# Editing a nanobody against a DUF3299 domain-containing protein

A loop phenylalanine, contacted by all three CDRs of the starting nanobody, marked the site on this target, a DUF3299 domain-containing protein from Sphingomonadaceae. Every structure and outcome here was a model's prediction, and none came from an experiment.

Target sequence: MRVAGWMMPLENSSRQSHFVLLAYPPGCPFHLHALPNQFIEVRTSQPIAVEERRAITLTGTLRLTGQDESGIFYRLVNARQIDS

Starting nanobody: DVQLVESGGGLVQPGGSLRLSCAASGRSFSLHSMGWFRQAPGKEREFVVAIKPFSSPDDAVSLEGRFTISRDNAKNTVYLQINSLRPEDTAVYYCASAHLSRRGRITKESDVDYWGQGTLVTVSS

Computed backbone of the complex, before any changes:
């Protein structure tokens, strides 16, 4: 599975093993509420550098992690960055 | 919208312990960063500790060995365990949350989307 999006860091570190990939830049005024189909929880195989200013491309295995009234949640596991 | 209701505050003696709870209502609790702030009399509200989204019950976070935040996503509840209480810990404690679409982590007031009304902790001398 290959996906692109914007990193939203979840860890207090310059390198991230657990973050969210958004379908839009963080803080976009037109996306005031995240829908499950607009983000993916990511867990990487190796820590990657924080990148908040541009989109990144990842590869990994997509897993279903849950569902509620807002939609279906997914996690990309064993993820790694494939853009330079 | 999210509503946060704190409980568990009260009067305790120095060296004691207290567990605060924050019951969250609203959608998608697991998508929120949760945190605790406190405001002592005459002081600015200050950050205490926070816990990231997608945490399990076993992902408790400790600050300086005295303050431990944990969450139970099945119960839509976040906890603050305070040990070795000191008179300086007397404050109103506020539960805070930030939705993932805006912030993935809470470290300051500007990161917070929703506040509780607070619960008073008083440490007697």
């Amino acid at each position: 599975m290959r996906v692109a999006g914007w990193m939203m860091p979840l860890e207090n570190s310059s390198r991230q093993s657990h973050f969210v990939l958004l379908a839009y830049p963080p803080g976009c005024p037109f996306h005031l509420h995240a829908l499950p189909n607009q983000f993916i929880e990511v867990r990487t195989s190796q820590p990657i550098a924080v990148e908040e200013r541009r989109a990144i491309t990842l590869t990994g295995t997509l897993r279903l992690t849950g569902q509620d009234e807002s939609g279906i949640f997914y996690r990309l596991v064993n993820a790694r960055q494939i853009d330079s | 919208d999210v509503q946060l209701v704190e409980s568990g505050g009260g009067l305790v003696q120095p060296g004691g312990s207290l567990r605060l709870s924050c019951a969250a209502s609203g959608r998608s609790f697991s998508l929120h960063s949760m945190g605790w702030f406190r405001q002592a009399p005459g002081k600015e509200r200050e950050f205490v500790v926070a816990i990231k989204p997608f945490s399990s019950p076993d992902d408790a976070v400790s600050l300086e060995g005295r303050f431990t935040i944990s969450r139970d996503n099945a119960k839509n509840t976040v906890y603050l365990q305070i040990n070795s209480l000191r008179p300086e810990d007397t404050a109103v404690y506020y539960c805070a949350s930030a939705h993932l679409s805006r912030r993935g982590r809470i470290t300051k007031e500007s990161d917070v989307d929703y506040w509780g009304q607070g619960t008073l902790v008083t440490v007697s001398s």

Residues are numbered sequentially along each chain, not by an antibody scheme. The target's Phe39 belonged to a hydrophobic patch with Leu10, Val20 and Phe73, bordered by charged residues. Each step edited the parent, meaning the best nanobody so far, and edits were carried forward only if they improved on it.

## Step 1: L31W, R103W, G104A, R105Q

In CDR1, Leu31 rested against target Phe39 and Phe73. In CDR3, Arg103 and Gly104 grazed target Met8, and Arg105 hydrogen-bonded to the backbone of target Glu11. The variant scored below the parent. It could not be placed reliably, perhaps because the tryptophans were too bulky.

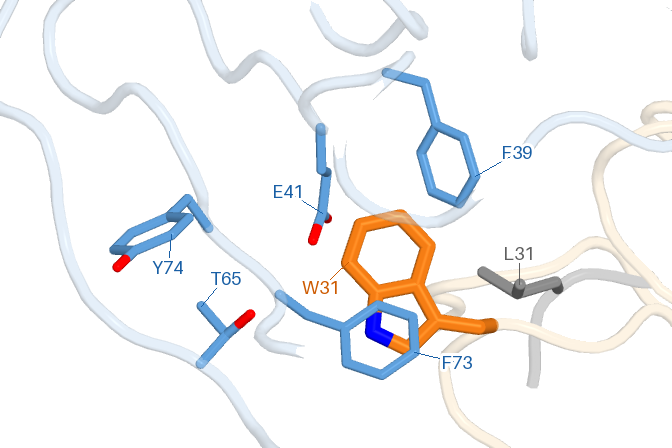
L31W near target Phe39 and Phe73, with the old side chain gray, the new one orange and target residues blue. Here and below, any dashes link polar atoms that lie close in one sampled model; the text goes by what most predictions agree on, which may be fewer bonds.

## Step 2: R27K, F54A

Binder Arg27 formed a salt bridge with target Glu69, while Phe54 in CDR2 covered target Leu10, Val20, Phe39 and Glu41. Together the edits were predicted to be deleterious. No dependable structure emerged. Since lysine kept the charge, lost packing at position 54 seemed the likelier cause.

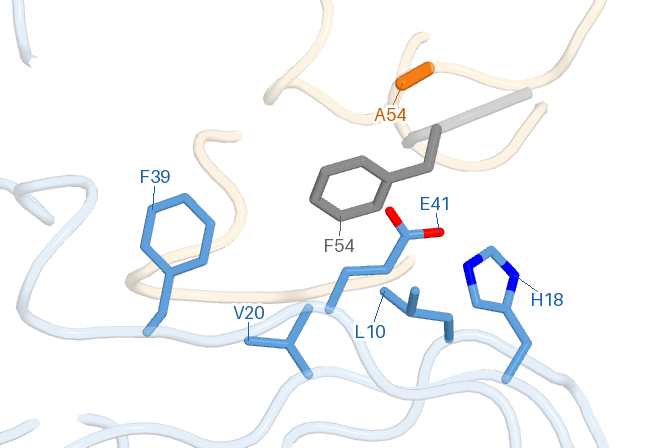
F54A, overlaid on the parent's pose, with target Leu10, Val20, Phe39 and Glu41.

## Step 3: S28N, L100V, R103K, G104E

Binder Ser28 hydrogen-bonded to target Ser70, Leu100 lay against target Val20 and Phe39, and Arg103 and Gly104 skimmed target Met8. By the model, this variant was far less likely to bind. Its placement was uncertain, though glutamate may have fitted poorly where glycine had been.

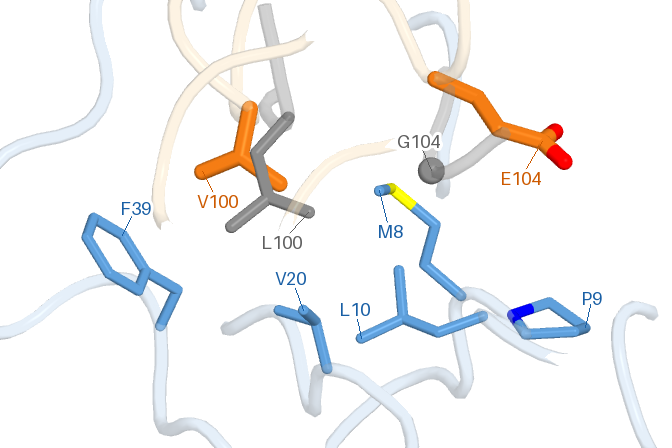
L100V and G104E with target Met8, Pro9, Leu10, Val20 and Phe39.

## Step 4: S28Y, R102I, G104V, T107N

Apart from Ser28, with its bond to target Ser70, these binder residues made only light contact: Arg102 with target Met8, Gly104 with target Met8 through Leu10, and Thr107 with target Asn12. The edits were predicted to destabilize the complex. With no trustworthy pose, the contacts offered no explanation.

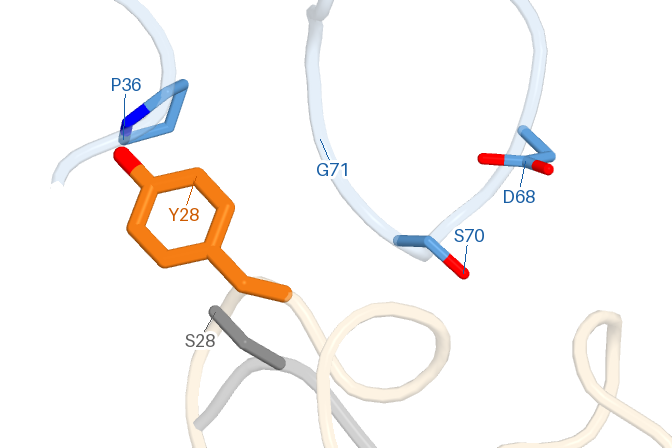
S28Y with target Pro36, Asp68, Ser70 and Gly71.

## Step 5: L31M, G104Q

Longer, flexible side chains replaced binder Leu31, on target Phe39 and Phe73, and Gly104, beside target Pro9. The result scored below the parent. The model settled on no clear arrangement, and either crowding by glutamine or the loss of leucine's branched shape could have contributed.

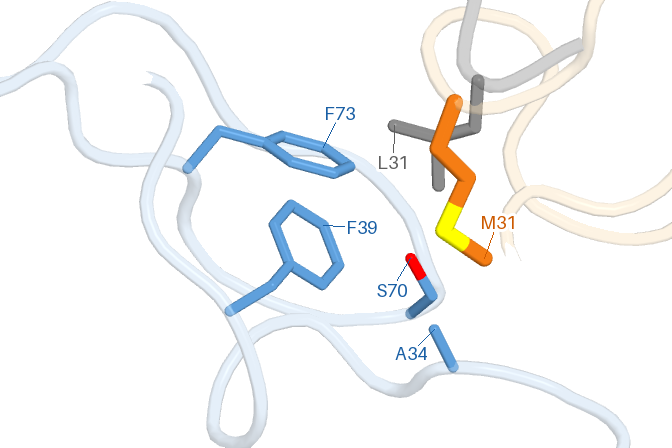
L31M with target Ala34, Phe39, Ser70 and Phe73.

## Step 6: F54L

Leucine replaced the CDR2 ring that covered target Leu10, Val20, Phe39 and Glu41. The edit was predicted to be beneficial, and the variant became the parent. Leu54 kept only the packing against Glu41, but its backbone gained a hydrogen bond to target Arg43. A smaller hydrophobic side chain may have let the loop settle closer to that strand.

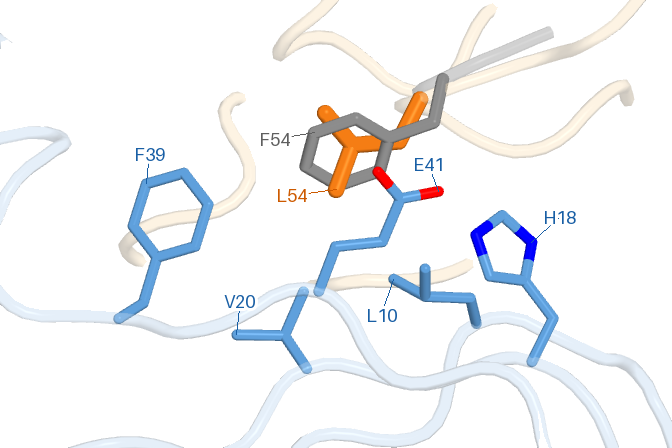
F54L with target Leu10, Val20, Phe39 and Glu41.

## Step 7: R27Y, L54Y

In the new parent, Arg27 only brushed target Glu69, while Leu54 engaged target Glu41 and Arg43. Tyrosines at both positions were predicted to destabilize the complex greatly. No reliable pose remained. Restoring a ring at 54, now with a hydroxyl to accommodate, may have undone the leucine's fit.

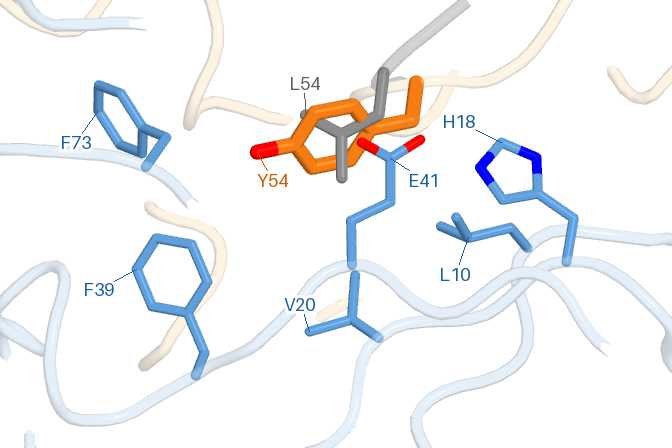
L54Y with target Leu10, Val20, Phe39 and Glu41.

## Step 8: L31S

Binder Leu31, by now resting on target Pro36 and Phe39, was shortened to serine. The edit was predicted to be neutral and was not kept. Ser31 hardly reached target Phe39 and Phe73, and Leu54 lost its bond to target Arg43. However, binder Arg27 gained packing against target Glu69, as did binder His99 against target His33 and Ala34, which possibly offset the losses.

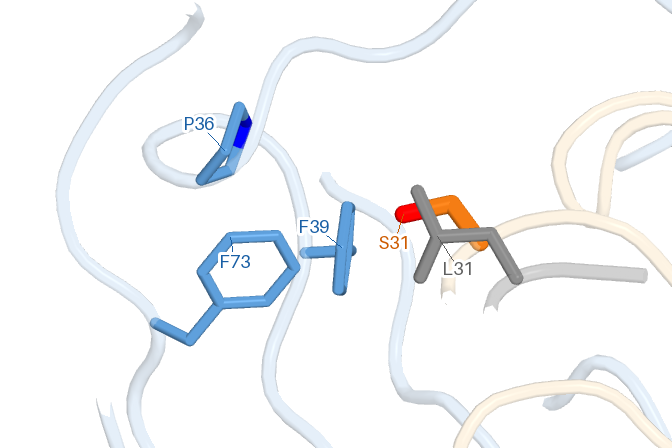
L31S with target Pro36, Phe39 and Phe73.

## Step 9: P53R, L54Y

These CDR2 neighbors both met the target, Pro53 at its Leu10 and Leu54 at its Glu41 and Arg43. The variant scored far below the parent and could not be docked convincingly. Tyrosine at 54 was again suspect, though trading a rigid proline for a charge beside a hydrophobic patch could also have hurt.

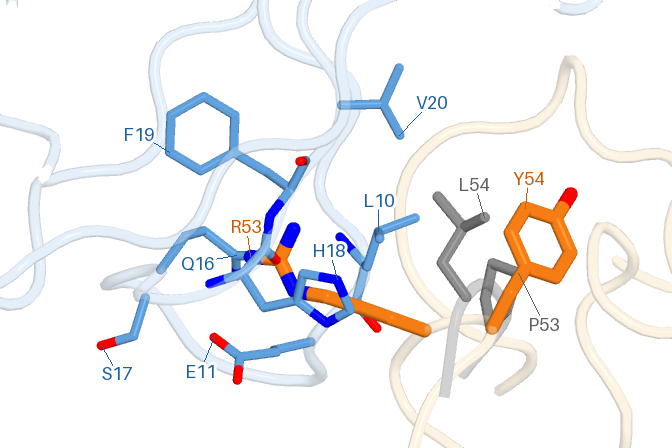
P53R and L54Y, overlaid on the parent's pose, with target Leu10, Glu11, His18 and Val20.

## Step 10: K52H

Lys52 in CDR2 lay along target Leu10 and His18, hydrogen-bonded to that histidine and formed a salt bridge with target Glu11, despite the like charge of target Arg43 nearby. Histidine was predicted to be strongly deleterious. The pose became uncertain. Shorter and mostly uncharged, histidine probably could not maintain the salt bridge.

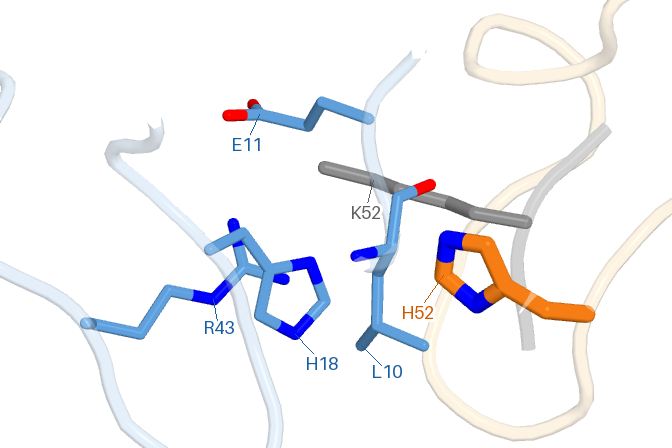
K52H with target Leu10, Glu11, His18 and Arg43.

## Step 11: R27V, S55R, G104I, R105Y

Binder Arg27 and Gly104 touched the target lightly, and Ser55 had no lasting contact. Arg105 leaned on target Pro9 and bonded to the backbone of target Glu11. The model found the variant less likely to bind. It gave no firm placement, but adjacent bulky residues in CDR3 may have disrupted the fit around Pro9.

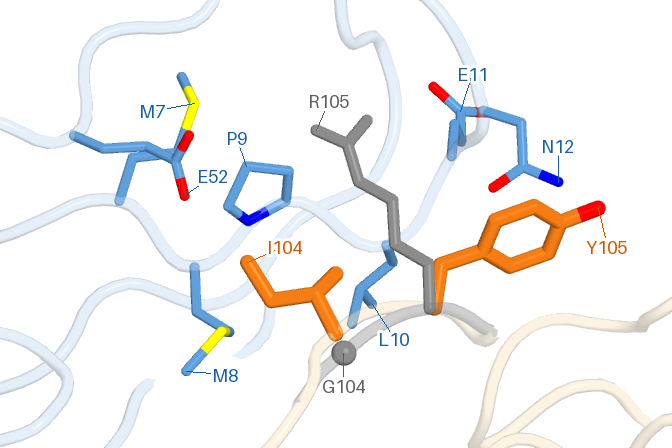
G104I and R105Y, overlaid on the parent's pose, with target Met8 through Asn12.

## Step 12: K52F

Phenylalanine replaced the binder lysine that engaged target Leu10, Glu11 and His18. This variant scored far below the parent, and its binding geometry was unresolved. The ring offered hydrophobic surface but neither charge nor a hydrogen-bond donor, suggesting, alongside K52H, that the position needed lysine's reach and charged tip.

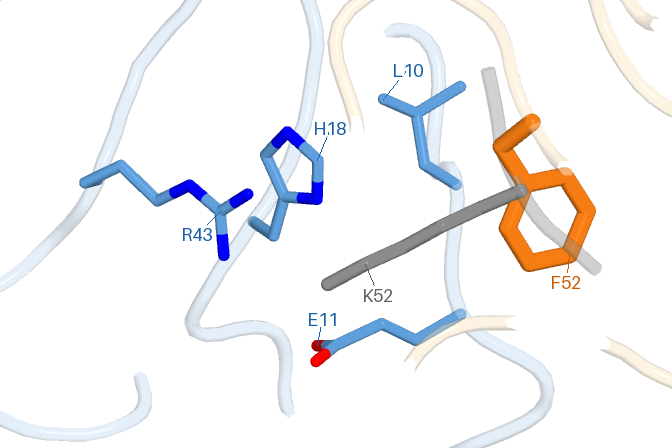
K52F with target Leu10, Glu11, His18 and Arg43.

## Step 13: S56A, S101L, R103Y, I106V

Ser101 in CDR3 hydrogen-bonded to the backbone of target Leu32. Binder Ser56, Arg103 and Ile106 grazed target Arg43, Met8 and Asn12, respectively. The set was predicted to destabilize the complex severely. Leucine could not supply serine's hydrogen bond, but without a credible structure the cause stayed open.

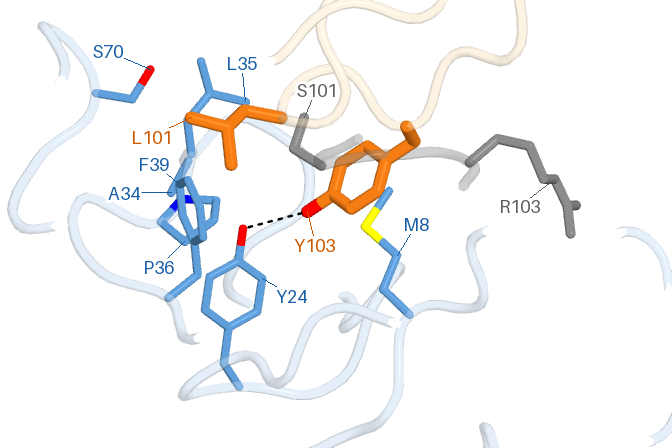
S101L and R103Y with target Met8, Tyr24, Ala34 and Phe39.

## Step 14: S30I, L31F, R102G, R105T

In CDR1, Ser30 had no stable partner and Leu31 sat on target Pro36 and Phe39. In CDR3, Arg102 brushed target Met8 and Arg105 held target Pro9 and Glu11. By the model, binding became less likely. No clear pose resulted, and shortening Arg105 was one plausible cause among several.

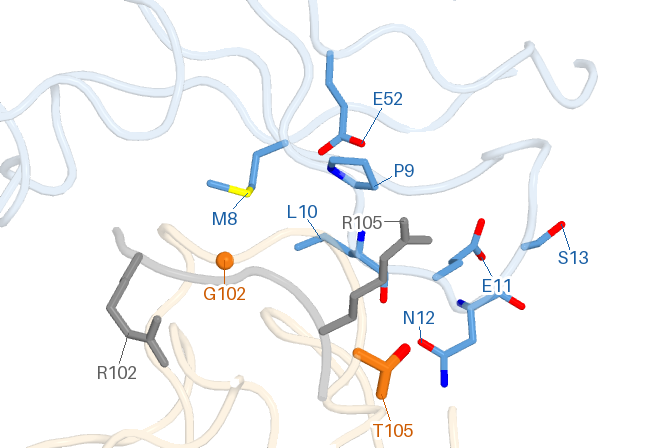
R102G and R105T, overlaid on the parent's pose, with target Met8 through Asn12.

## Step 15: R27N, S56E, L100V, S101T

Binder Arg27 and Ser56 skimmed target Glu69 and Arg43, respectively. Leu100 covered target Val20 and Phe39, and Ser101 bonded to the backbone of target Leu32. The variant scored above the parent and replaced it.

Glu56 lay against target Arg43 and formed a salt bridge with target Arg75. Val100 retained target Val20, Thr101 met target Ala34 and Phe39, and Asn27 had no steady partner. An acid facing two arginines plausibly helped, though no edit was tested alone. L100V had also appeared in step 3, a reminder that a group's outcome need not apply to each member.

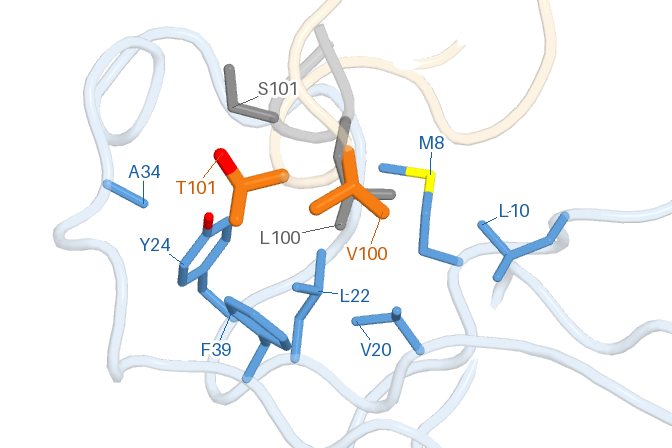
L100V and S101T with target Val20, Leu22, Ala34 and Phe39.

## Step 16: S30I, L31R

In CDR1, Ser30 lightly touched target Gln67 and Leu31 rested on target Phe39. The pair was predicted to stabilize the complex and was carried forward.

Arg31 stretched across target Phe39 and Phe73 and formed a salt bridge with target Asp68, while Ile30 made no lasting contact. In CDR3, His99 gained packing with target Pro36, Val100 with target Phe39, and Arg105 a hydrogen bond to target Asn12. Although its effect was not isolated, arginine probably suited position 31 because it could cover aromatic rings and still reach an acid.

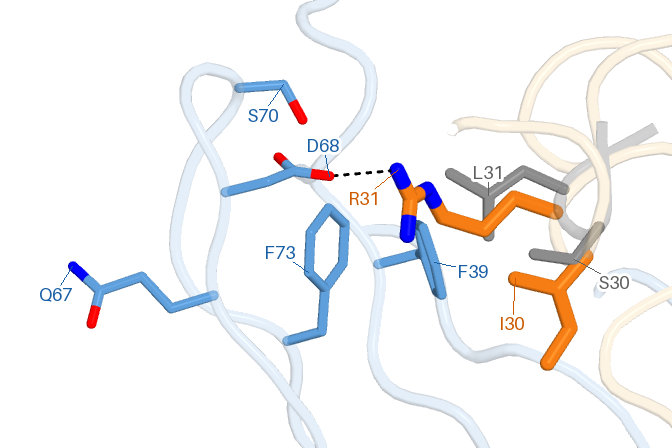
S30I and L31R with target Phe39, Gln67, Asp68 and Phe73.

## Step 17: G104D

Aspartate replaced the CDR3 glycine that skimmed target Met8, Pro9 and Leu10. This edit alone made the nanobody far less likely to bind, by the model. No convincing pose survived. The loop may have needed glycine's small size or backbone freedom, and a charge beside nonpolar residues probably added to the cost.

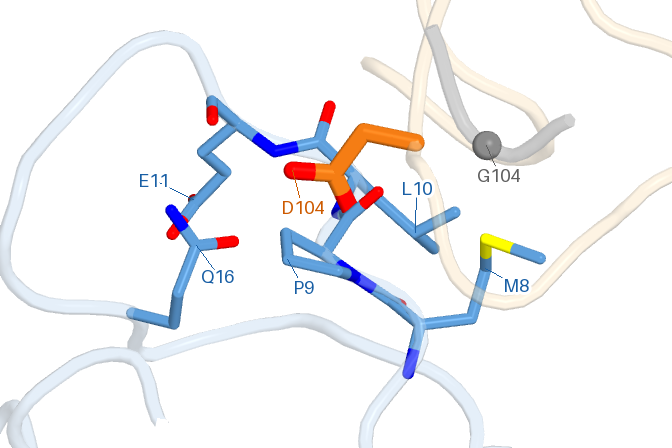
G104D, overlaid on the parent's pose, with target Met8, Pro9 and Leu10.

## Step 18: S28P, H99F, G104T, R105T

Binder Ser28 no longer had a steady contact, His99 rested on target Pro36, Gly104 grazed target Met8 through Leu10, and Arg105 ran along target Pro9 through Asn12. The combination was predicted to be highly deleterious. Its structure was uncertain, but the result fitted the earlier losses involving positions 104 and 105.

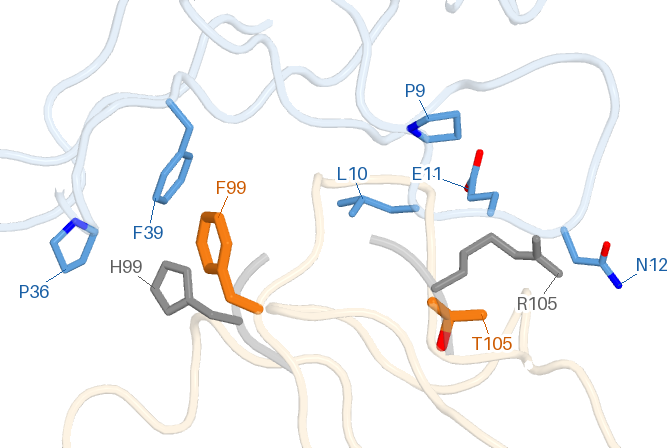
H99F and R105T, overlaid on the parent's pose, with target Pro9, Asn12, Pro36 and Phe39.

## Step 19: R105H

Binder Arg105 followed the target from Pro9 to Asn12 and hydrogen-bonded to the latter. With histidine there, the design scored below the parent. His105 only brushed the same stretch and lacked the hydrogen bond, suggesting that arginine's length and polar tip both mattered.

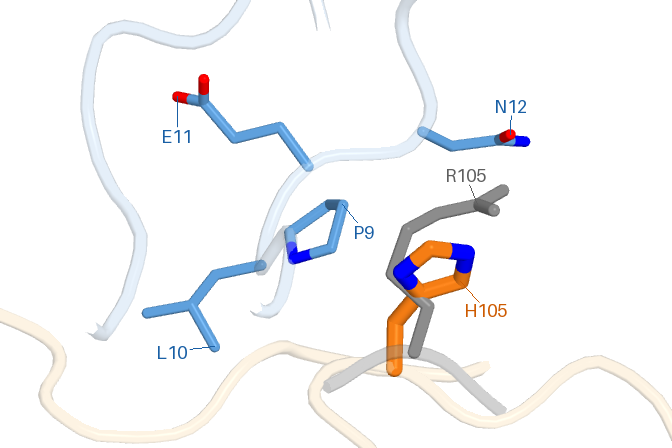
R105H with target Pro9, Leu10, Glu11 and Asn12.

## The resulting design

The best design came from step 16 and scored far above the start. It carried R27N, S30I, L31R, F54L, S56E, L100V and S101T, and its interface was predicted with confidence.

Final nanobody: DVQLVESGGGLVQPGGSLRLSCAASGNSFIRHSMGWFRQAPGKEREFVVAIKPLSEPDDAVSLEGRFTISRDNAKNTVYLQINSLRPEDTAVYYCASAHVTRRGRITKESDVDYWGQGTLVTVSS

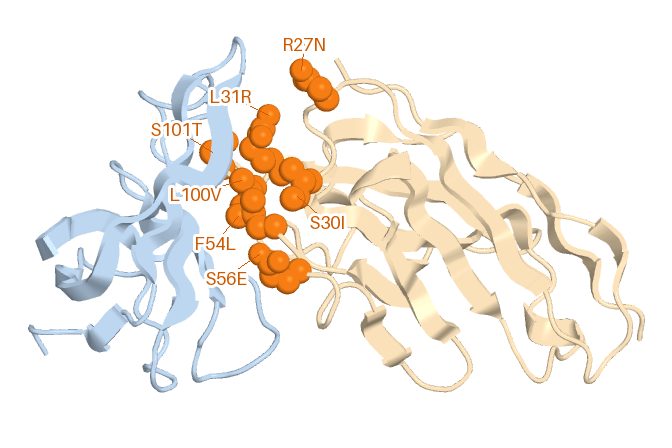
The final complex, with the target pale blue, the binder pale orange and side chains that differ from the start as orange spheres.

## What this target wanted from a binder

The predictions favored modest side chains over the target's central patch: binder Pro53 on Leu10, Leu54 against Glu41, Val100 on Val20 and Phe39, and Thr101 on Phe39, with His99 nearby on Pro36. Around the rim they favored complementary charges, pairing binder Arg31, Lys52, Glu56 and Asp59 with target Asp68, Glu11, Arg75 and Arg43, respectively. Along the target's Met8 to Asn12 stretch, they preferred glycine at binder position 104 and a long, hydrogen-bonding arginine at 105.

Single edits gave the clearest evidence, supporting leucine over phenylalanine at 54 and arguing against rings at 52, aspartate at 104 and histidine at 105. Grouped edits argued more tentatively against alanine or tyrosine at 54, aromatics at 31 and other replacements for Gly104 or Arg105.